# Side-chain replacements in a minibinder against a putative pre-16S rRNA nuclease

The binder covers a surface formed by strands, neighboring helices and connecting loops of a putative pre-16S rRNA nuclease from unclassified Spirochaetota. Hydrophobic side chains lie among charged and polar ones, and the 66-residue binder lays two helices across them. All structures and effects on binding described here come from computation, and none has been measured.

Target sequence: MSACYTNREVYTMPDDVIYHGRYVGIDVGDSRVGVSISDENKTIAFPLAVIERENNSYGFNQIKKLLNEKTIDAFVVGLPVRSDGTLGKQGEKVKKYFNSLKEYFNVEVISWDERYTTVIAKKSLLETRSKLEKRKKAVDDIAAQIILQSYLDHINKK

Starting binder sequence: ETDREELERYLKKNRERAADFYLEVREFLAESGDDPDDDEEPEYYRDYLAFLEKQDERLERAIREA

The two are predicted to dock like this:
Amino acid sequence: MSACYTNREVYTMPDDVIYHGRYVGIDVGDSRVGVSISDENKTIAFPLAVIERENNSYGFNQIKKLLNEKTIDAFVVGLPVRSDGTLGKQGEKVKKYFNSLKEYFNVEVISWDERYTTVIAKKSLLETRSKLEKRKKAVDDIAAQIILQSYLDHINKK
Amino acid sequence: ETDREELERYLKKNRERAADFYLEVREFLAESGDDPDDDEEPEYYRDYLAFLEKQDERLERAIREA
């Protein structure tokens, strides 16, 4: 029954269990974490918040409050893969965040290769130039929304 | 809040973001003039505006079907 909705059923499933929760998109930055959320039908990604990354435990608690009793089927974490296909130092930092998130929430966490979204790559280039910072409205939660929407588009094409 | 009300709220927010971002692009282009060294930044802005237009279509469809 429920096998068509999630990989969370990979082991044992009660018959007729259907997962109708949302996905949450995560963009891990050095100083901030972008958060996005899907609708219950997992078709559209919405921006939710930007969290200051003082320490992971505090940040995770803020995310938990933002989710506010909504059912979450998985987190989708953007993985900054370098142009040569390697993770590099930033990718390794994101993997550590990934593991901490999984432990804190006890919910499935999916890594999603950011190379699937060229807008994110261009954003990173522009962020090293000060012009985008002067326009400040352009970037705060964009990456998390785009990461999640890219993943939703991928799973819904099947 | 109902599913339709949530979708309508997000549609409004998406349109506000698109309008704000469009103005940022207009200001960038007016500021840059014909400087070819800045071509990369207009492309990023254009791509994000296209993303927001697609989100508008997704939201309108979801509202119709709700």

Each trial makes one or more replacements in the parent, the best design up to that point, and is compared with it.

## Trial 1: L7A

Leu7, in the binder's first helix, only grazes target Phe46. With alanine in its place, the design ranks about level with the parent, which is retained. Ala7 makes no lasting contact, and the binder settles differently, bringing its Glu6 against Phe46 while losing contacts with target Val119, Lys122 and Leu126. The leucine's marginal contact appears dispensable.

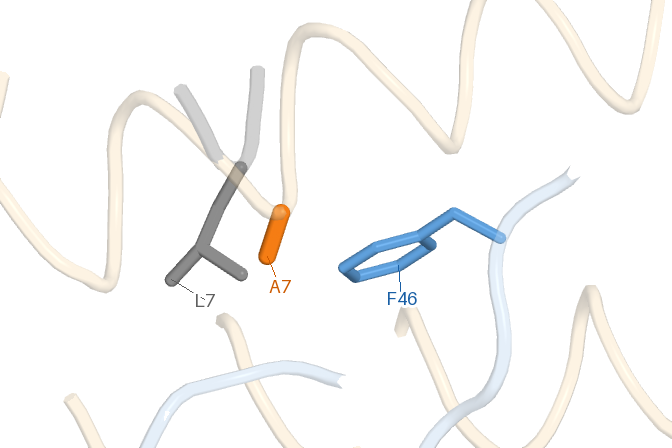
L7A near target Phe46, with the old side chain in gray, the new one in orange and target residues in blue. Dashes in these pictures mark polar contacts in a single prediction; the text follows the consensus of the predictions, so the two can differ.

## Trial 2: Q55H

Gln55, in the binder's second helix, hydrogen-bonds to the backbone of target Ala45 and to Gln149, against which it also rests. The histidine variant ranks worse and is dropped. His55 keeps the backbone bond and leans on Ala45 but loses Gln149. A rigid ring probably cannot bridge these partners as the flexible glutamine does.

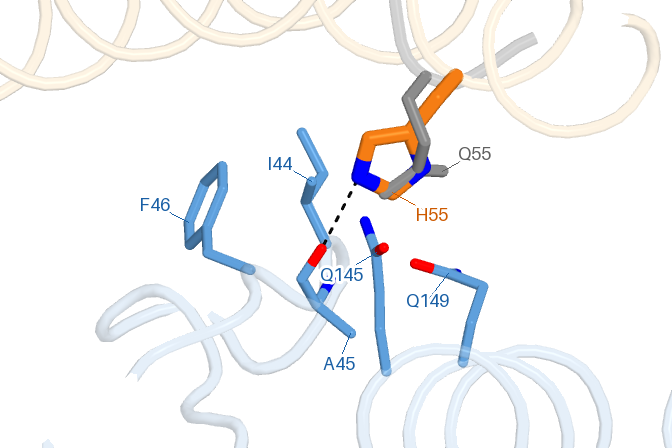
Q55H with target Ile44, Ala45, Phe46, Gln145 and Gln149.

## Trial 3: E24M

Glu24, in the binder's first helix, lies at the limit of contact with target Arg135. Methionine is predicted to be neutral, so the parent stands. Met24 rests against Arg135, and binder Phe21 gains target Ile142. The added nonpolar contact may merely offset the loss of an acid near a basic patch.

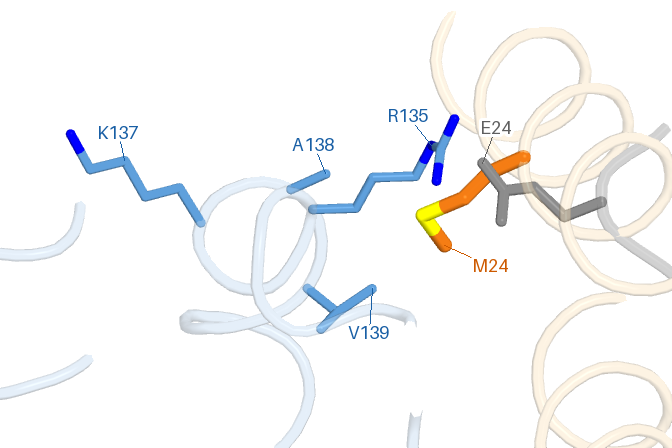
E24M with target Arg135, Lys137, Ala138 and Val139.

## Trial 4: F21V/Q55A

Binder Phe21 lies against target Ala138, while Gln55 links target Ala45 and Gln149. Shortening both gives a poorer predicted binder, which is discarded. Neither new side chain holds a target contact, and gains elsewhere, including a hydrogen bond from binder Glu41 to target Ser130, do not compensate. Losing the glutamine's bonds is a plausible cause, given trial 2, although F21V may contribute.

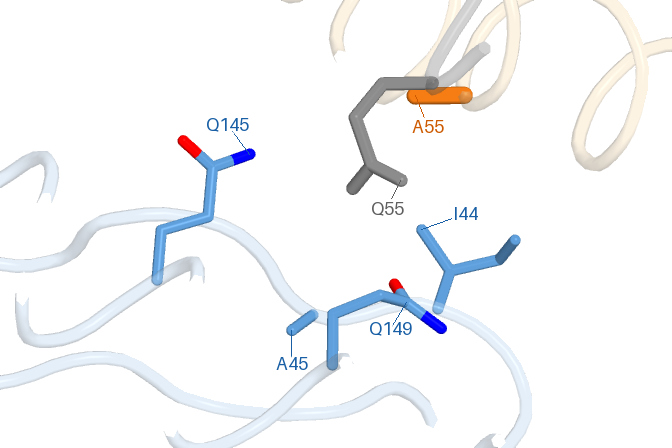
Q55A with target Ile44, Ala45, Gln145 and Gln149.

## Trial 5: E41Q/E43F

Early in the binder's second helix, Glu41 touches target Leu126 and Glu43 forms a salt bridge with target Lys122. Replacing both leaves predicted affinity essentially unchanged, and the parent stays. Neither new residue engages the target. The binder moves, its Tyr44 losing target Val119, Lys122 and Leu126 as its Phe28 gains Lys131 and its Asp47 gains Ile120. This end of the interface seems to allow alternative arrangements.

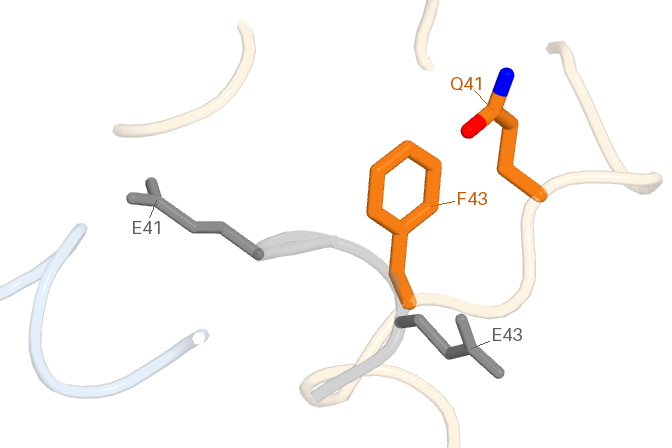
E41Q/E43F, with the old binder superimposed on the new pose and no target residue near enough to draw.

## Trial 6: Y10Q/Y44F

Binder Tyr10, in the first helix, rests on target Phe46, and Tyr44, in the second, meets target Val119, Lys122 and Leu126. The double replacement ranks better and becomes the parent. Gln10 still touches Phe46. Phe44 keeps the tyrosine's partners and adds target Lys123 and Ile142, and binder Phe21 also reaches Ile142. Removing the hydroxyl may let the ring sit better among aliphatic groups, but neither replacement is tested alone, so the credit cannot be assigned.

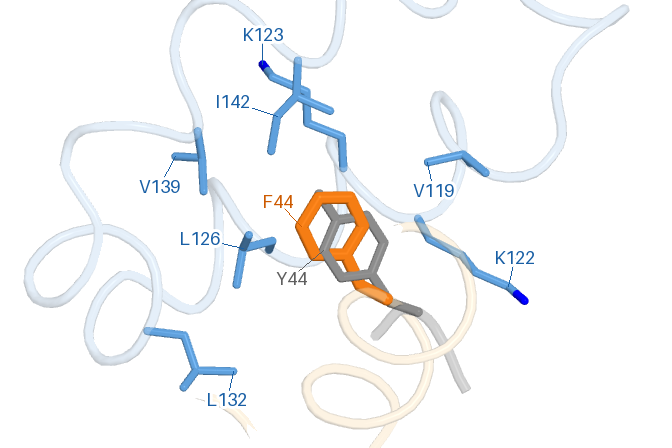
Y44F with target Val119, Lys122, Lys123, Leu126 and Ile142.

## Trial 7: E27D

In the parent, binder Glu27 forms a salt bridge from the first helix to target Arg135. Aspartate makes little difference to the ranking and is not adopted. The shorter acid no longer holds the arginine, which suggests that this bridge is worth little, perhaps because binder Glu31 can also pair with Arg135.

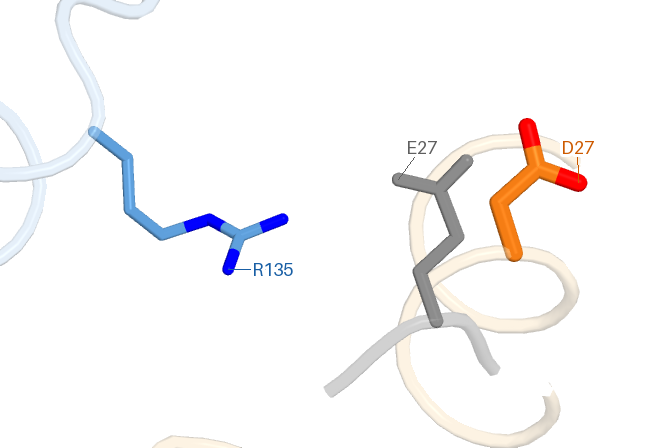
E27D beside target Arg135.

## Trial 8: R58N

Late in the binder's second helix, Arg58 lies along target Ile44 and Gln149 and forms a salt bridge with Asp153. Predicted affinity decreases with asparagine, and arginine is kept. Of these partners, Asn58 retains only Ile44, and distant contacts with target Lys122 and Leu126 also lapse. The site likely needs the arginine's positive charge, its reach, or both.

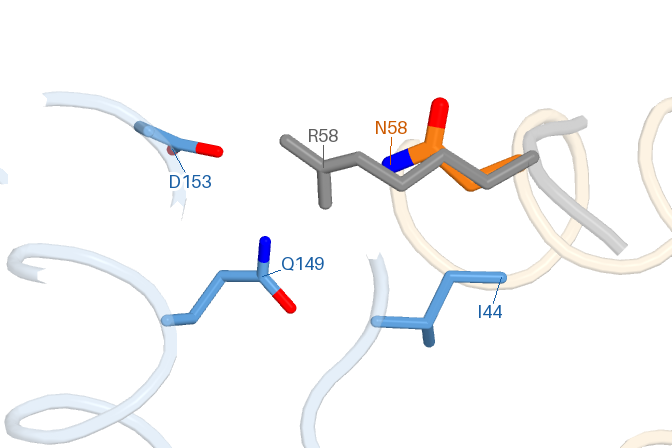
R58N with target Ile44, Gln149 and Asp153.

## Trial 9: F21Y

Binder Phe21 now sits against target Lys136 and Ile142. Adding a hydroxyl is computed to be neither favorable nor unfavorable, leaving the parent in place. Tyr21 keeps Ile142 and exchanges Lys136 for Leu132. As the binder repositions, its Glu24 gains a salt bridge with target Lys137 and its Glu43 loses one with Lys122, changes that may roughly cancel.

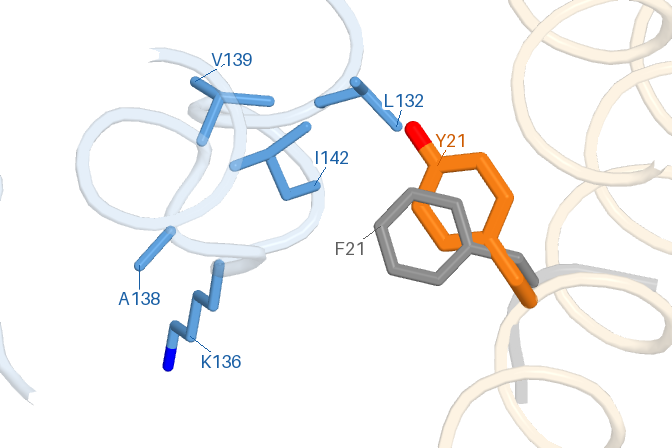
F21Y with target Leu132, Lys136, Ala138, Val139 and Ile142.

## Trial 10: E31S/E40A

Binder Glu31 pairs with target Arg135, while binder Glu40 only brushes target Leu125 and Arg129. Removing both acids is predicted to be neutral, and the parent is unchanged. Ser31 and Ala40 have no persistent partners. As in trial 7, an individual bridge to Arg135 appears expendable.

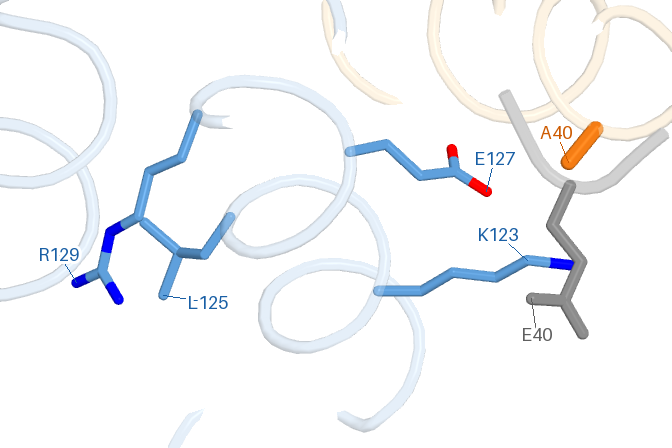
E40A with target Lys123, Leu125, Glu127 and Arg129.

## Trial 11: F44W/R58L

Binder Phe44 contacts target Val119, Lys122, Lys123, Leu126 and Ile142, and Arg58 spans target Ile44, Gln149 and Asp153. Together, these replacements are predicted to be deleterious and are not carried forward. The binder reorients, with Trp44 meeting target Ser124, Glu127, Thr128 and Lys131 instead, and Leu58 keeping only Ile44. The lost salt bridge could explain the result, as in trial 8, so the effect of tryptophan itself remains uncertain.

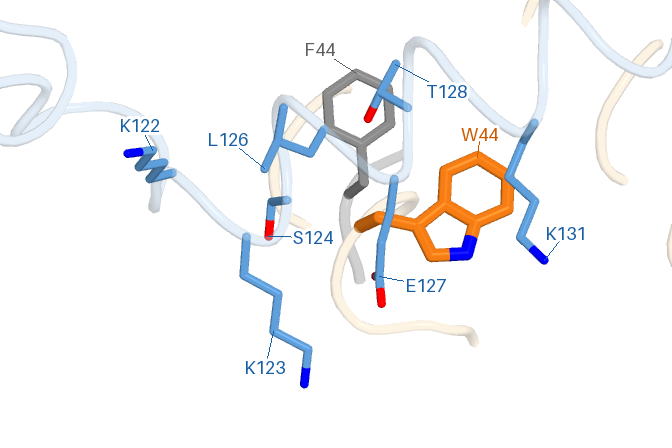
F44W with target Lys122, Ser124, Leu126, Glu127, Thr128 and Lys131.

## Trial 12: R58Y

Tyrosine replaces binder Arg58, the partner of target Ile44, Gln149 and Asp153. The design ranks far worse, and the parent is retained. Tyr58 still reaches all these residues, but through a hydrogen bond in the case of Asp153. The binder is displaced, its Lys54 taking up a salt bridge with Asp153 while its Glu6 loses target Arg22. Every replacement tried at position 58 removes the charge, so reach alone seems insufficient. A poorly accommodated ring may add to the penalty.

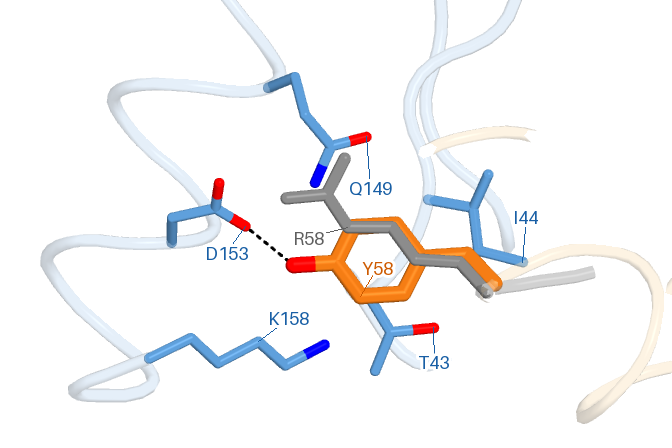
R58Y with target Thr43, Ile44, Gln149, Asp153 and Lys158.

## Trial 13: E27V/Y45L

Binder Glu27 bridges to target Arg135, and Tyr45 rests on target Leu132. The variant is about as good a predicted binder as the parent and does not succeed it. Val27 scarcely reaches Arg135, and Leu45 loses contact. In an altered orientation, binder Glu24 pairs with target Lys137 and Phe44 meets Thr128, while contacts with Lys122 and Leu126 are lost. Rearrangement again seems to absorb the changes.

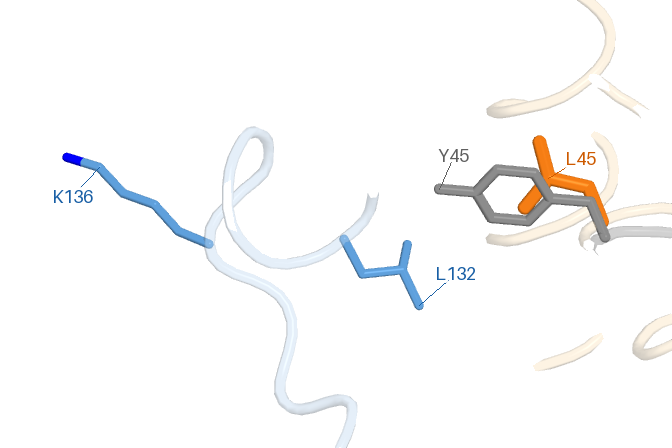
Y45L with target Leu132 and Lys136.

## Trial 14: F21K/E31S

Binder Phe21 touches target Lys136 and Ile142, and Glu31 pairs with target Arg135. The ranking hardly moves when both are replaced, so the parent remains. Lys21 just grazes target Ala138, and Ser31 has no partner. Binder Phe51 picks up target Ile142, and Arg17 hydrogen-bonds to Gln145 and the Asp141 backbone, although Tyr48 loses Gln145 and Ile146. Other residues can apparently cover for the ring at position 21.

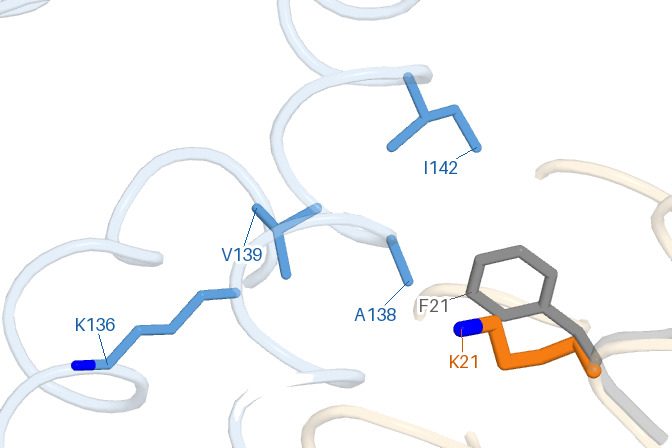
F21K with target Lys136, Ala138, Val139 and Ile142.

## Trial 15: D3Y

Asp3, near the binder's N terminus, sits close to the like-charged Glu40 in a target loop. Predicted affinity increases with tyrosine, and this design becomes the parent. Tyr3 lies against target Asp39, Glu40 and Asn41 and hydrogen-bonds to Asp39 and Asn41. The gain probably combines relief of charge repulsion with a neutral, polar ring that fits the acidic loop.

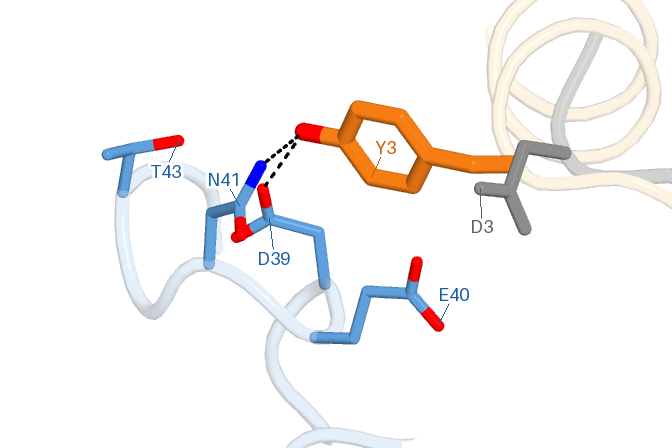
D3Y with target Asp39, Glu40, Asn41 and Thr43.

## Trial 16: E53R/L59I

In the binder's second helix, Glu53 has no regular target partner, whereas Leu59 lies against target Ile44 and Phe46. The pair of replacements is predicted to be neutral and is not kept. Arg53 also stays clear of the target, Ile59 preserves the leucine's contacts, and binder Phe28 gains target Lys131. The hydrophobic patch appears to accept either isomer.

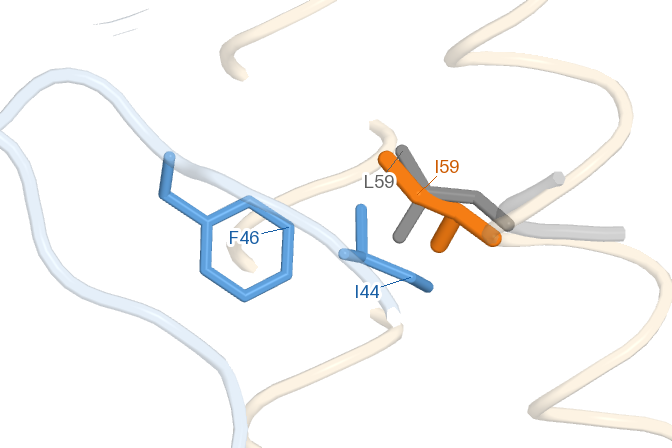
L59I, from the E53R/L59I variant, with target Ile44 and Phe46.

## Trial 17: K13L/L59I

Here L59I, at the contact with target Ile44 and Phe46, accompanies a replacement of binder Lys13, which does not engage the target. This design ranks alongside the parent, which is retained. Leu13 finds no partner and Ile59 holds the same patch, consistent with an interface left largely undisturbed.

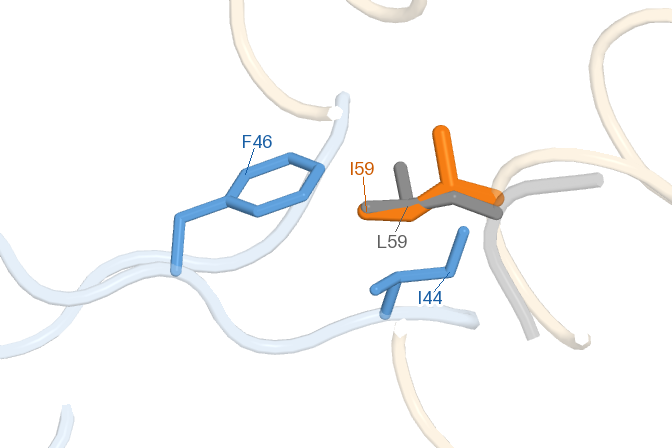
L59I, from the K13L/L59I variant, with target Ile44 and Phe46.

## The final design

The best design overall comes from trial 15 and carries D3Y/Y10Q/Y44F. It ranks better than the starting binder, and its interface is predicted with confidence.

Final binder sequence: ETYREELERQLKKNRERAADFYLEVREFLAESGDDPDDDEEPEFYRDYLAFLEKQDERLERAIREA

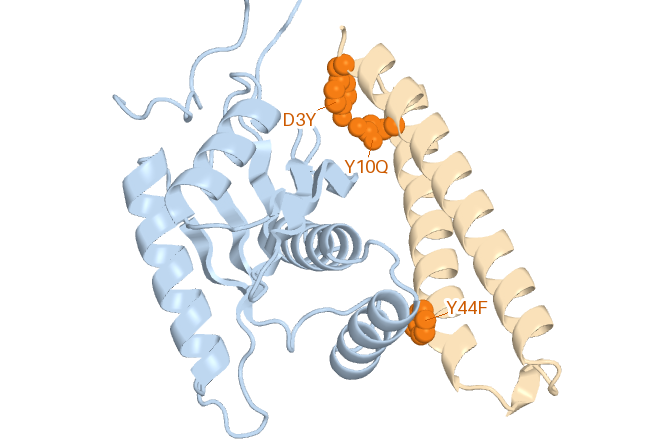
The final complex, with the target in pale blue, the binder in pale orange and side chains that differ from the start as orange spheres.

## What the target wants from a binder

The predictions favor a second helix anchored by binder Gln55 and Arg58. Position 55 suits a flexible amide that bonds to both the target Ala45 backbone and Gln149. Position 58 suits a long, positively charged side chain that crosses target Ile44 and Gln149 to reach Asp153. Every variant altered at either position ranks worse, with tyrosine at 58 especially unfavorable.

Nonpolar contacts surround these anchors. Leucine or isoleucine at binder position 59 covers target Ile44 and Phe46. Binder Tyr48 meets target Ile142, Phe51 meets Val119 and Ile146, and Arg17 meets Pro47 and Asp141, though these binder positions are never varied. Gln10 and Phe44 are favored as a pair, but the ring's placement varies between models, and in the final one it rests on target Thr128.

Facing the target's Asp39–Asn41 loop, the predictions favor tyrosine over aspartate at binder position 3. By contrast, the acids facing target Lys122 and Arg135 can be replaced with little predicted effect, and a new contact in that region need not improve the ranking. The main things to avoid are an acid at position 3, loss of the hydrogen bonds at 55 and loss of the positive charge at 58.